Reshaping a nanobody against a Comamonas excisionase

The target is an excisionase from Comamonas, possibly a single domain of it: MKQTETATAATRDTVRTDPGQEPSVDWVLAEKYEELTGVTPMAVHNRRRAGVWLDGKHCAVVARRLYVNIKEADKWIQSQISPRRLA

The starting binder is a nanobody: QVQLVESGGGSVQAGGSLRLSCAASGSTSGIYLVGWFRQAPGKEREGVAALLRKRGTQYYADSVKGRFTVSLDNAKNTVYLQMNSLKPEDTALYYCAALEDNEDRTGLDIDDWYWGQGTQVTVSA

Here is the predicted structure of the unmutated complex.
Amino acid sequence: MKQTETATAATRDTVRTDPGQEPSVDWVLAEKYEELTGVTPMAVHNRRRAGVWLDGKHCAVVARRLYVNIKEADKWIQSQISPRRLA
Amino acid sequence: QVQLVESGGGSVQAGGSLRLSCAASGSTSGIYLVGWFRQAPGKEREGVAALLRKRGTQYYADSVKGRFTVSLDNAKNTVYLQMNSLKPEDTALYYCAALEDNEDRTGLDIDDWYWGQGTQVTVSA
């Protein structure tokens, strides 16, 4: 699994996942995701509302905070350029 | 709004190289993802490469990985596609595309993206 290898050195020494979620790495607050990517928390909310980003996969609300799974978000961005039909 | 203008297309023999440019203008501050799509005659438009504007993370279709490189010059507001080891199947009209934040734009529909007019790339055997 390669994400972000072209941008910055990985800082994944002690990545943890919360119980009950897919055991992937790099859940961050939506505000931190904005800092990293430029995608605003409002855009994340909009993707959730539209059903494009799924709770427990791309994003989650835990203790009233919105989180983004960086690895799943990167996979989703990759899918935007896949040879899938855009009609 | 955002205007995208491609250049750099042309004809080249297989194995050759071309560099495409896409100059962006207008209200570009909300653009977070820029990239390239292509459409060959009789085929659907497909994604080729993309770049997260702020972080610089690059994404590629499997068919071009290792041969094409997407990059961005922020000072010129210009995204590039360096195409090496070109093959006849790379022949297509290449479109610059951009995806804006702060809209309900998911990237799944063609109307979610801003598009340039396209630049033709022709690779002969």

In the starting model, the nanobody sits against two stretches of the target. One runs from E35 to V52 and includes the loop residues V39 and T40. The other is a helix carrying D74, I77, Q78 and I81, followed by a tail with R85 and L86. All three CDRs and some framework residues take part. Numbering is sequential along each chain and follows no antibody scheme. Every structure and binding outcome here comes from computation, and nothing has been measured.

What happens when the first trial combines Y32L, L52P and D101L? The variant is predicted to bind far more weakly than the start. Binder Y32, in CDR1, lies against target V39 and hydrogen-bonds to R47. Binder L52, in CDR2, meets target I77, and D101, in CDR3, hydrogen-bonds to target T40. Leucine side chains cannot make those bonds, and proline may strain CDR2. The variant has no reliable pose, so these explanations remain inferences.

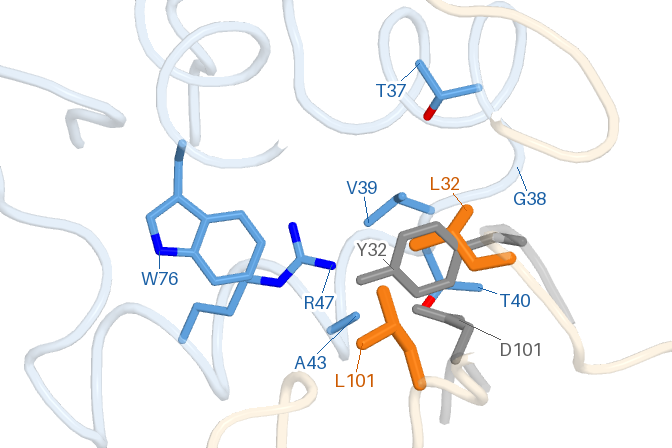
Y32L and D101L near target V39, T40 and R47, with the variant laid onto the earlier pose; old side chains are gray, new ones orange and target residues blue. Throughout, dashed lines are the polar contacts of just the one model drawn; the text follows the consensus of the predictions, so the two can differ.

How do A50T, K54A and T106I fare? Predicted affinity falls. In CDR2, binder A50 touches target I81, while K54 lies along target T37 and hydrogen-bonds to the backbone of E35. Binder T106 only grazes target W76. Alanine cannot replace lysine's bond, and threonine may crowd I81, but the model finds no dependable placement in which to check either idea.

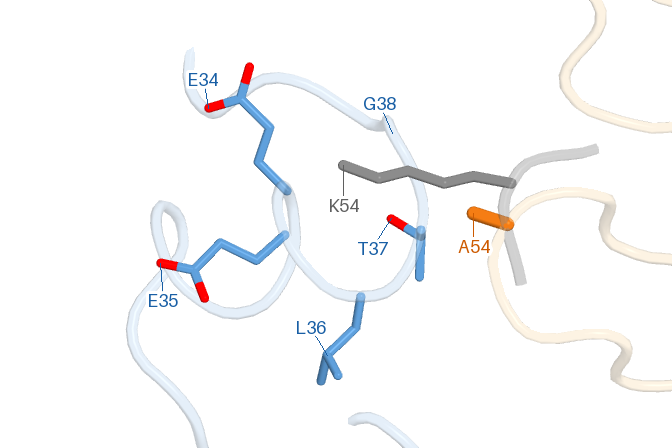
K54A beside target E35, L36 and T37.

What about Y32S, Y59V and D101V? This set is strongly disfavored by the calculation, and its pose is uncertain. Binder Y59, in CDR2, hydrogen-bonds to target D74 and spreads its ring across I77, Q78 and I81. Valine has neither the reach nor the hydroxyl for that job. The binder also gives up the ring at 32 and the carboxylate at 101, so the cost could be shared.

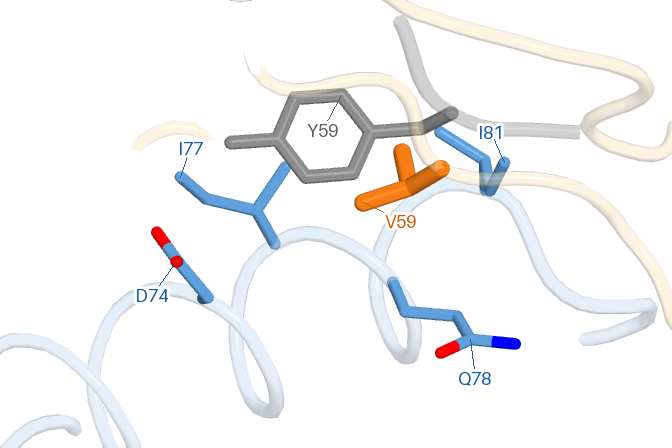
Y59V beside target D74, I77, Q78 and I81.

What do R55Y and E103K do together? They are expected to reduce affinity. Binder R55, in CDR2, only brushes target L36, and E103, in CDR3, only brushes target N46. One substitution removes a charge and the other reverses one. Such faint contacts do not explain the loss, and the variant offers no trustworthy pose.

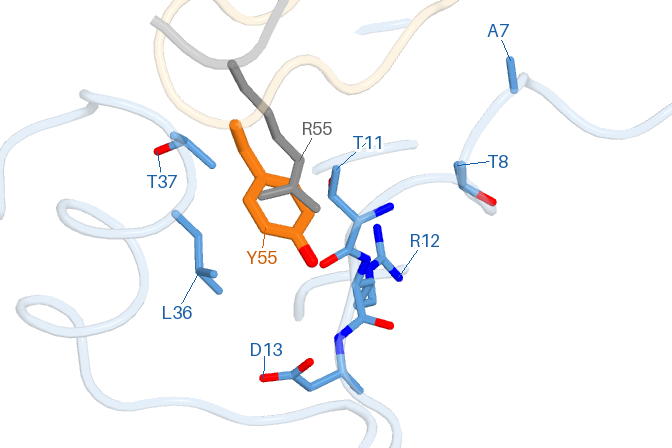
R55Y with target L36, T37 and N-terminal residues including R12 and D13.

How does the binder respond to K54Y with G107Q? It is predicted to bind more weakly, again without a settled pose. A tyrosine ring may be unable to reproduce the flexible reach of binder K54 to the target's E35 backbone, which would also fit the K54A result. Binder G107, in CDR3, just skims target Q80 and L86, and its replacement could contribute too.

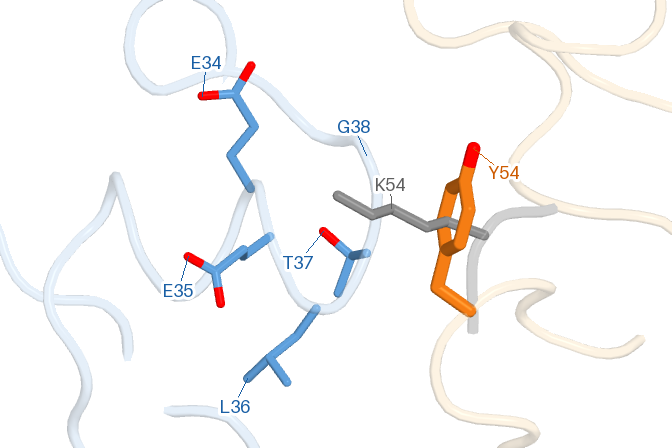
K54Y beside target E35, L36 and T37.

What comes of pairing D101E with G107Y? Predicted affinity rises sharply, and this becomes the best design so far. The pose shifts. Binder E101 keeps contact with target V39 but gives up the hydrogen bonds to T40, whose partner is now binder E103. The new Y107 rests against target V52, and the backbone of binder L108 hydrogen-bonds to target Q80.

There are losses too: binder Y32 no longer bonds to target R47, binder F37 leaves target L86, and binder L52 leaves target I77. The gain plausibly comes from CDR3 settling into a new position, though neither substitution can be credited alone.

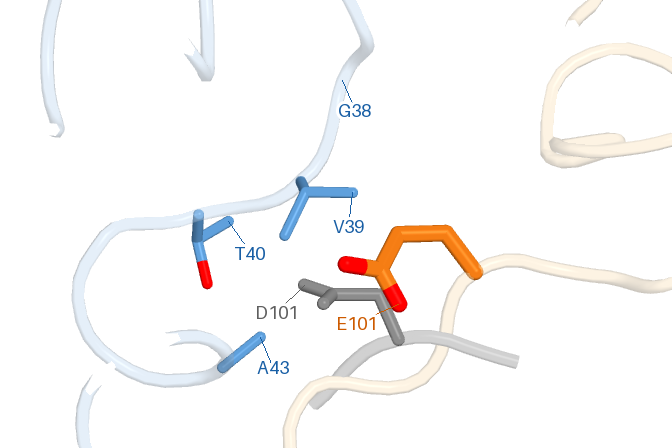
D101E beside target V39, T40 and A43.

With those two carried forward, what do D104N and Y107K change? The calculation sees essentially no difference, and neither is kept. Binder residue 104 hardly reaches target N46 as either aspartate or asparagine. K107 loses the tyrosine's contact with target V52 and merely skirts W76 and Q80, which suggests that the V52 contact is dispensable.

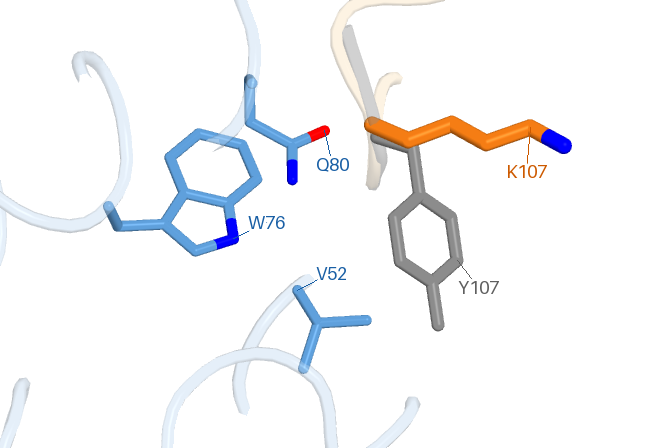
Y107K with target V52, W76 and Q80.

Where do L33R, Y59D and R105F lead? Predicted affinity drops steeply, and no convincing pose emerges. Binder L33, in CDR1, lies against target I77, a nonpolar partner poorly suited to arginine. Aspartate at binder position 59 would put a negative charge near target D74 and remove the ring covering that helix. Binder R105 has only marginal contact with target R47, making its part harder to judge.

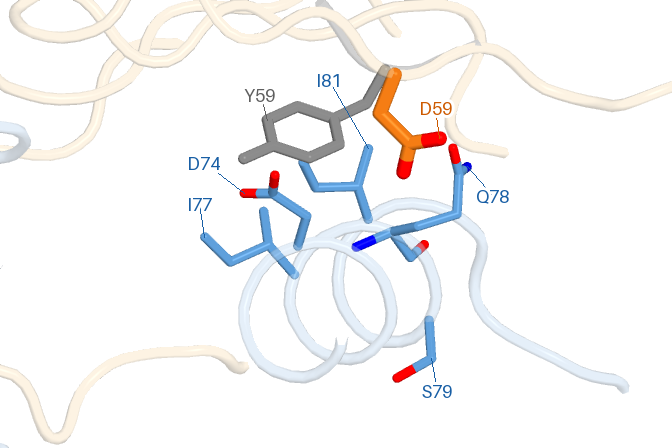
Y59D near target D74, I77, Q78 and I81, with the variant laid onto the earlier pose.

And L33Y, Y59K and R105E, at the same positions? These are expected to reduce affinity greatly, also without a reliable pose. Binder K59 could in principle pair with target D74, and E105 with target R47, but opposite charges do not guarantee a fit. Lysine lacks the broad face of Y59, and tyrosine at 33 may be too bulky beside target I77.

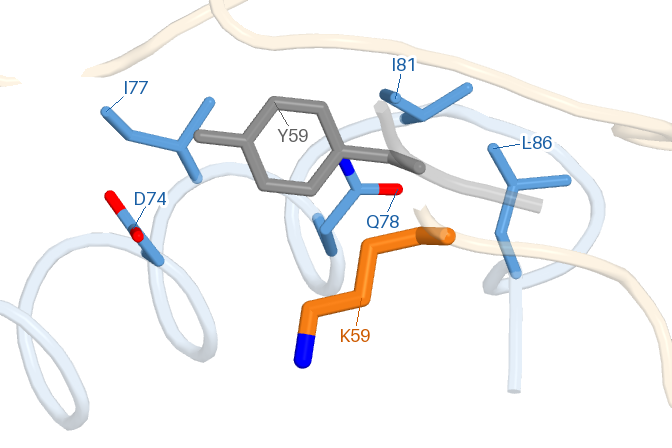
Y59K with target D74, I77, Q78 and I81.

What is the effect of L52M and E103D? The variant is predicted to bind more tightly and becomes the best design so far. Binder M52 touches target T37, as the leucine did after the pose shifted. D103 preserves the glutamate's contacts with target T40 and M42, including the hydrogen bond to T40, and its backbone still bonds to target N46.

The differences lie elsewhere. The backbone of binder R105 gains a bond to target R47 and binder L108 reaches target I77, while binder W113 loses target I81. The shorter acid may let CDR3 sit closer, although the methionine could matter as well.

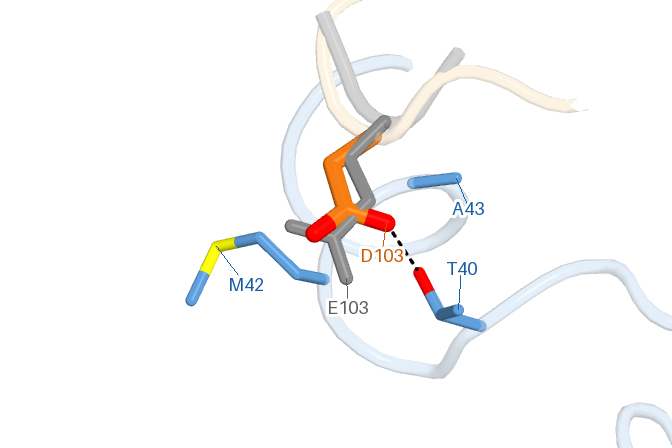
E103D beside target T40, M42 and A43.

Building on that design, how do Y32F, L108Y and D109G perform? They are expected to enhance affinity, and all three join the best design so far. Binder Y32 had already lost its bond to target R47, and F32 now extends from target V39 to T37 and I77, a largely nonpolar patch that suits a plain ring. Binder Y108 lies against target W76 and Q80 and retains the backbone bond to Q80, though it lets go of I77.

Binder position 109 has no lasting target contact before or after. Elsewhere, binder F37 and W113 close in on target I81, while binder D103 loses some contact with target T40. Better nonpolar packing is a reasonable explanation, but the substitutions' shares cannot be separated.

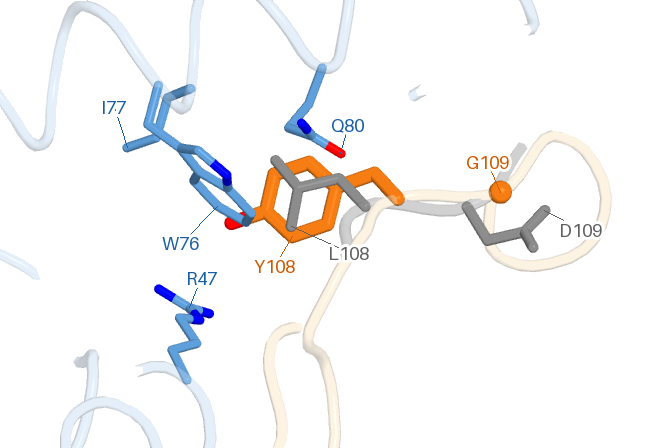
L108Y and D109G with target R47, W76, I77 and Q80.

What follows from E101F with R105L? Predicted affinity holds about level, so the best design so far stands. By now binder E101 forms a salt bridge with target R47. F101 trades it for wider contact across target V39, T40 and A43. Binder L105 loses the backbone bond to target R47, while binder Y108 gains a hydrogen bond to that arginine. These changes, along with some lost packing elsewhere, appear to cancel.

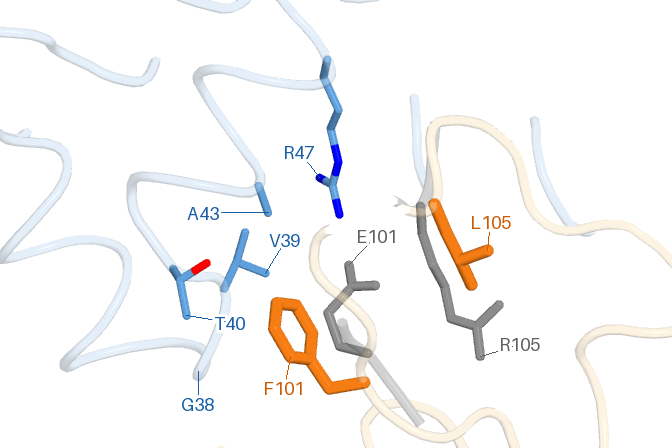
E101F and R105L near target V39, T40, A43 and R47.

How does E101F behave alongside Q58T? The calculation is indifferent, and the pair is not adopted. Binder position 58, in CDR2, stays clear of the target in both forms, and F101 makes the same trade. Binder F37 picks up target L86, but binder F32 loses target T37, and R105 loses its backbone bond to target R47 even though it is unchanged.

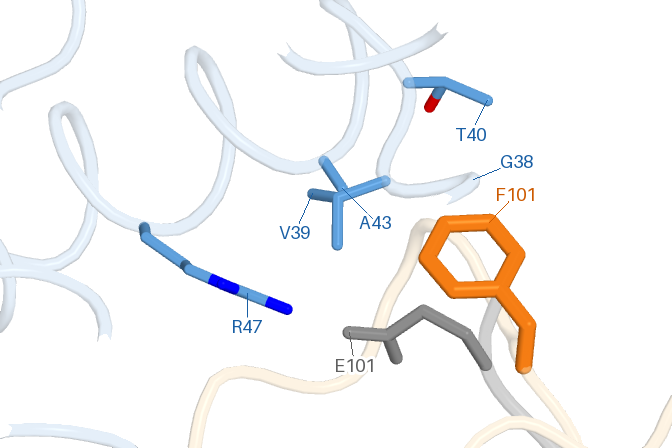
E101F beside target V39, T40, A43 and R47.

What if E101F comes with D104S? Again, predicted binding hardly moves, and nothing is carried forward. Binder S104 remains at the fringe of target N46, and F101 covers the same patch in place of the salt bridge. Neighboring binder D103 gains contact with target A43 but loses its hydrogen bond to T40, so that bond seems replaceable in this setting.

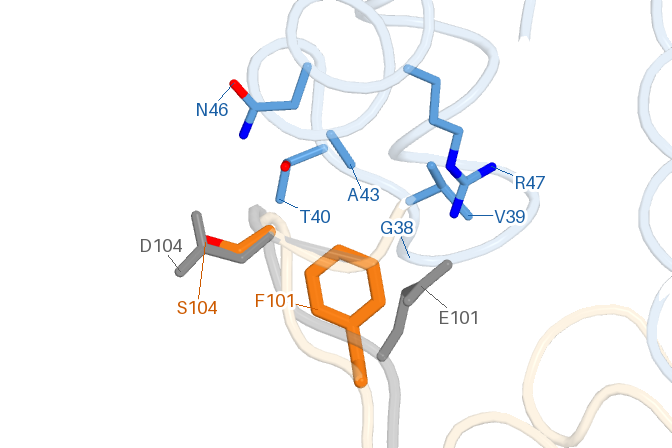
E101F and D104S near target V39, T40, A43, N46 and R47.

Does adding S29G to E101F and R105L make a difference? The variant is predicted to bind about as tightly as the best design so far, which stays. Binder position 29, in CDR1, has no consistent target contact either way, and F101 and L105 behave as before. Extra contacts with the target's tail, from binder F37 to L86 and binder Y107 to R85, bring no clear net benefit.

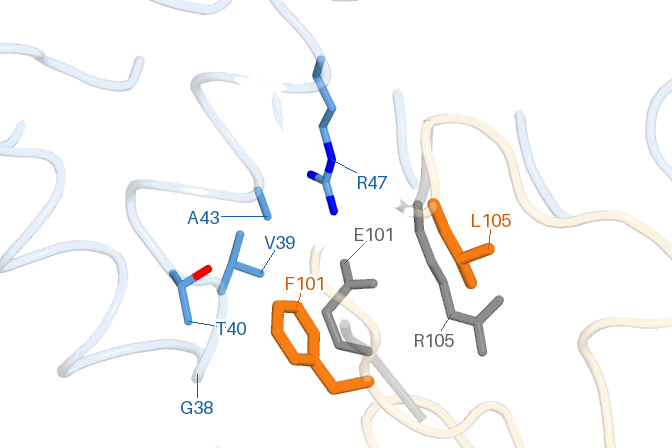
E101F and R105L with target V39, T40, A43 and R47.

What do R55V, T106L and Y108S bring? The calculation disfavors them heavily, and the pose shifts. Binder V55 makes firmer contact with target L36 and T37 than the arginine did. But binder T106 had been resting against target R47 and A50, and L106 only grazes N46. S108 loses the tyrosine's hold on target W76 and Q80, backbone bond included. CDR3 seems to give up more than CDR2 gains.

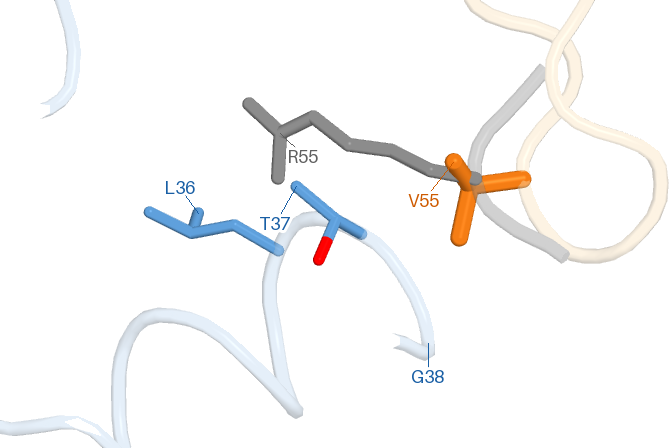
R55V beside target L36, T37 and G38, with the old binder laid onto the new pose.

How about R55E, Y59F and Y108S? This variant is predicted to bind much more weakly, also in a shifted pose. Binder E55 brings a negative charge close to target D74, where repulsion is likely. Binder F59 still lies along target D74, I77 and Q78, but loses I81 and has no hydroxyl to bond with D74. S108 again falls away from the target. That recurring loss points to Y108 as important, without isolating it.

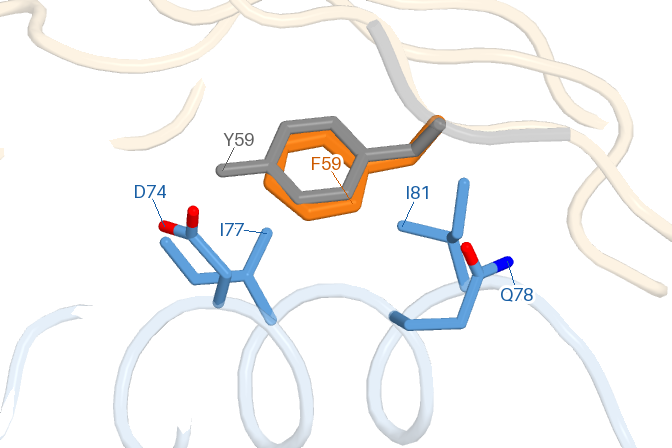
Y59F beside target D74, I77, Q78 and I81.

What happens with Q58T and D104S together? Predicted affinity is essentially unchanged, and neither is kept. Binder position 58 stays out of contact, and 104 still only brushes target N46. Both appear to tolerate these polar replacements.

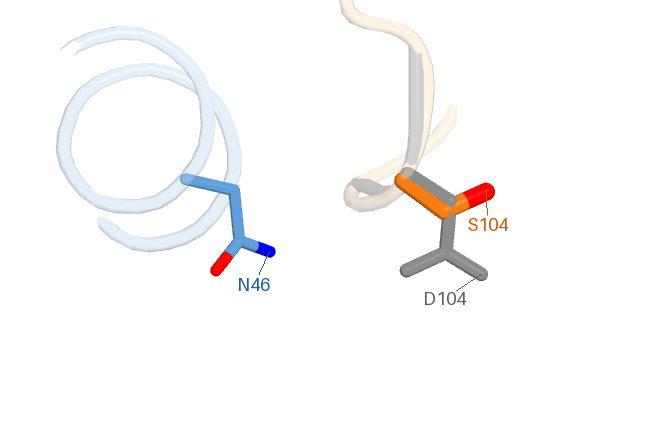
D104S beside target N46.

The best design overall carries Y32F, L52M, D101E, E103D, G107Y, L108Y and D109G. Its interface is modelled with confidence, and it is predicted to bind far more tightly than the start: QVQLVESGGGSVQAGGSLRLSCAASGSTSGIFLVGWFRQAPGKEREGVAALMRKRGTQYYADSVKGRFTVSLDNAKNTVYLQMNSLKPEDTALYYCAALEENDDRTYYGIDDWYWGQGTQVTVSA

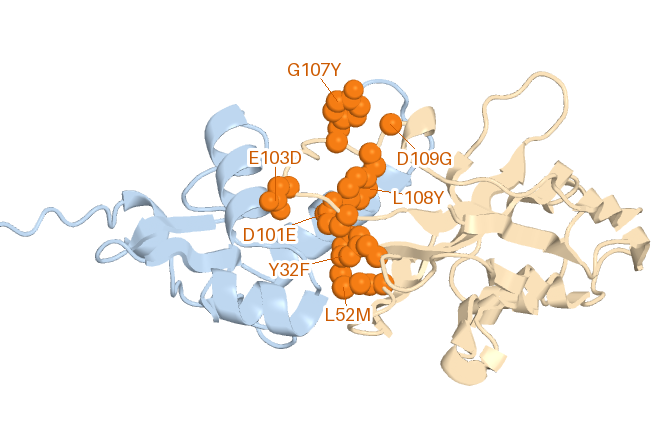
The final complex, with the target pale blue, the binder pale orange and side chains that differ from the start shown as orange spheres.

Against this target, the predictions favor broad aromatic and nonpolar coverage of the helix from D74 to I81. Binder Y59 supplies both a ring and a hydroxyl for target D74, and Y108 covers target W76 and Q80. Binder F32 and L33 meet target I77, while binder F37 and W113 meet target I81. Every variant that replaced Y59 or L33, or put a nonaromatic residue at 32, was disfavored, though always alongside other substitutions.

On the target's other stretch, the predictions favor a lysine at binder position 54 to reach the E35 backbone, with M52 beside target T37. Binder D103 provides a short acid next to target T40, and T106 a compact side chain against target R47 and A50. Position 101 accepts either glutamate, for a salt bridge with target R47, or phenylalanine, for wider packing. Binder positions 29, 58, 104 and 107 look more forgiving. The calculations argue against placing an acid near target D74, putting a charged or bulky residue at binder position 33, or shrinking the rings at 32, 59 and 108.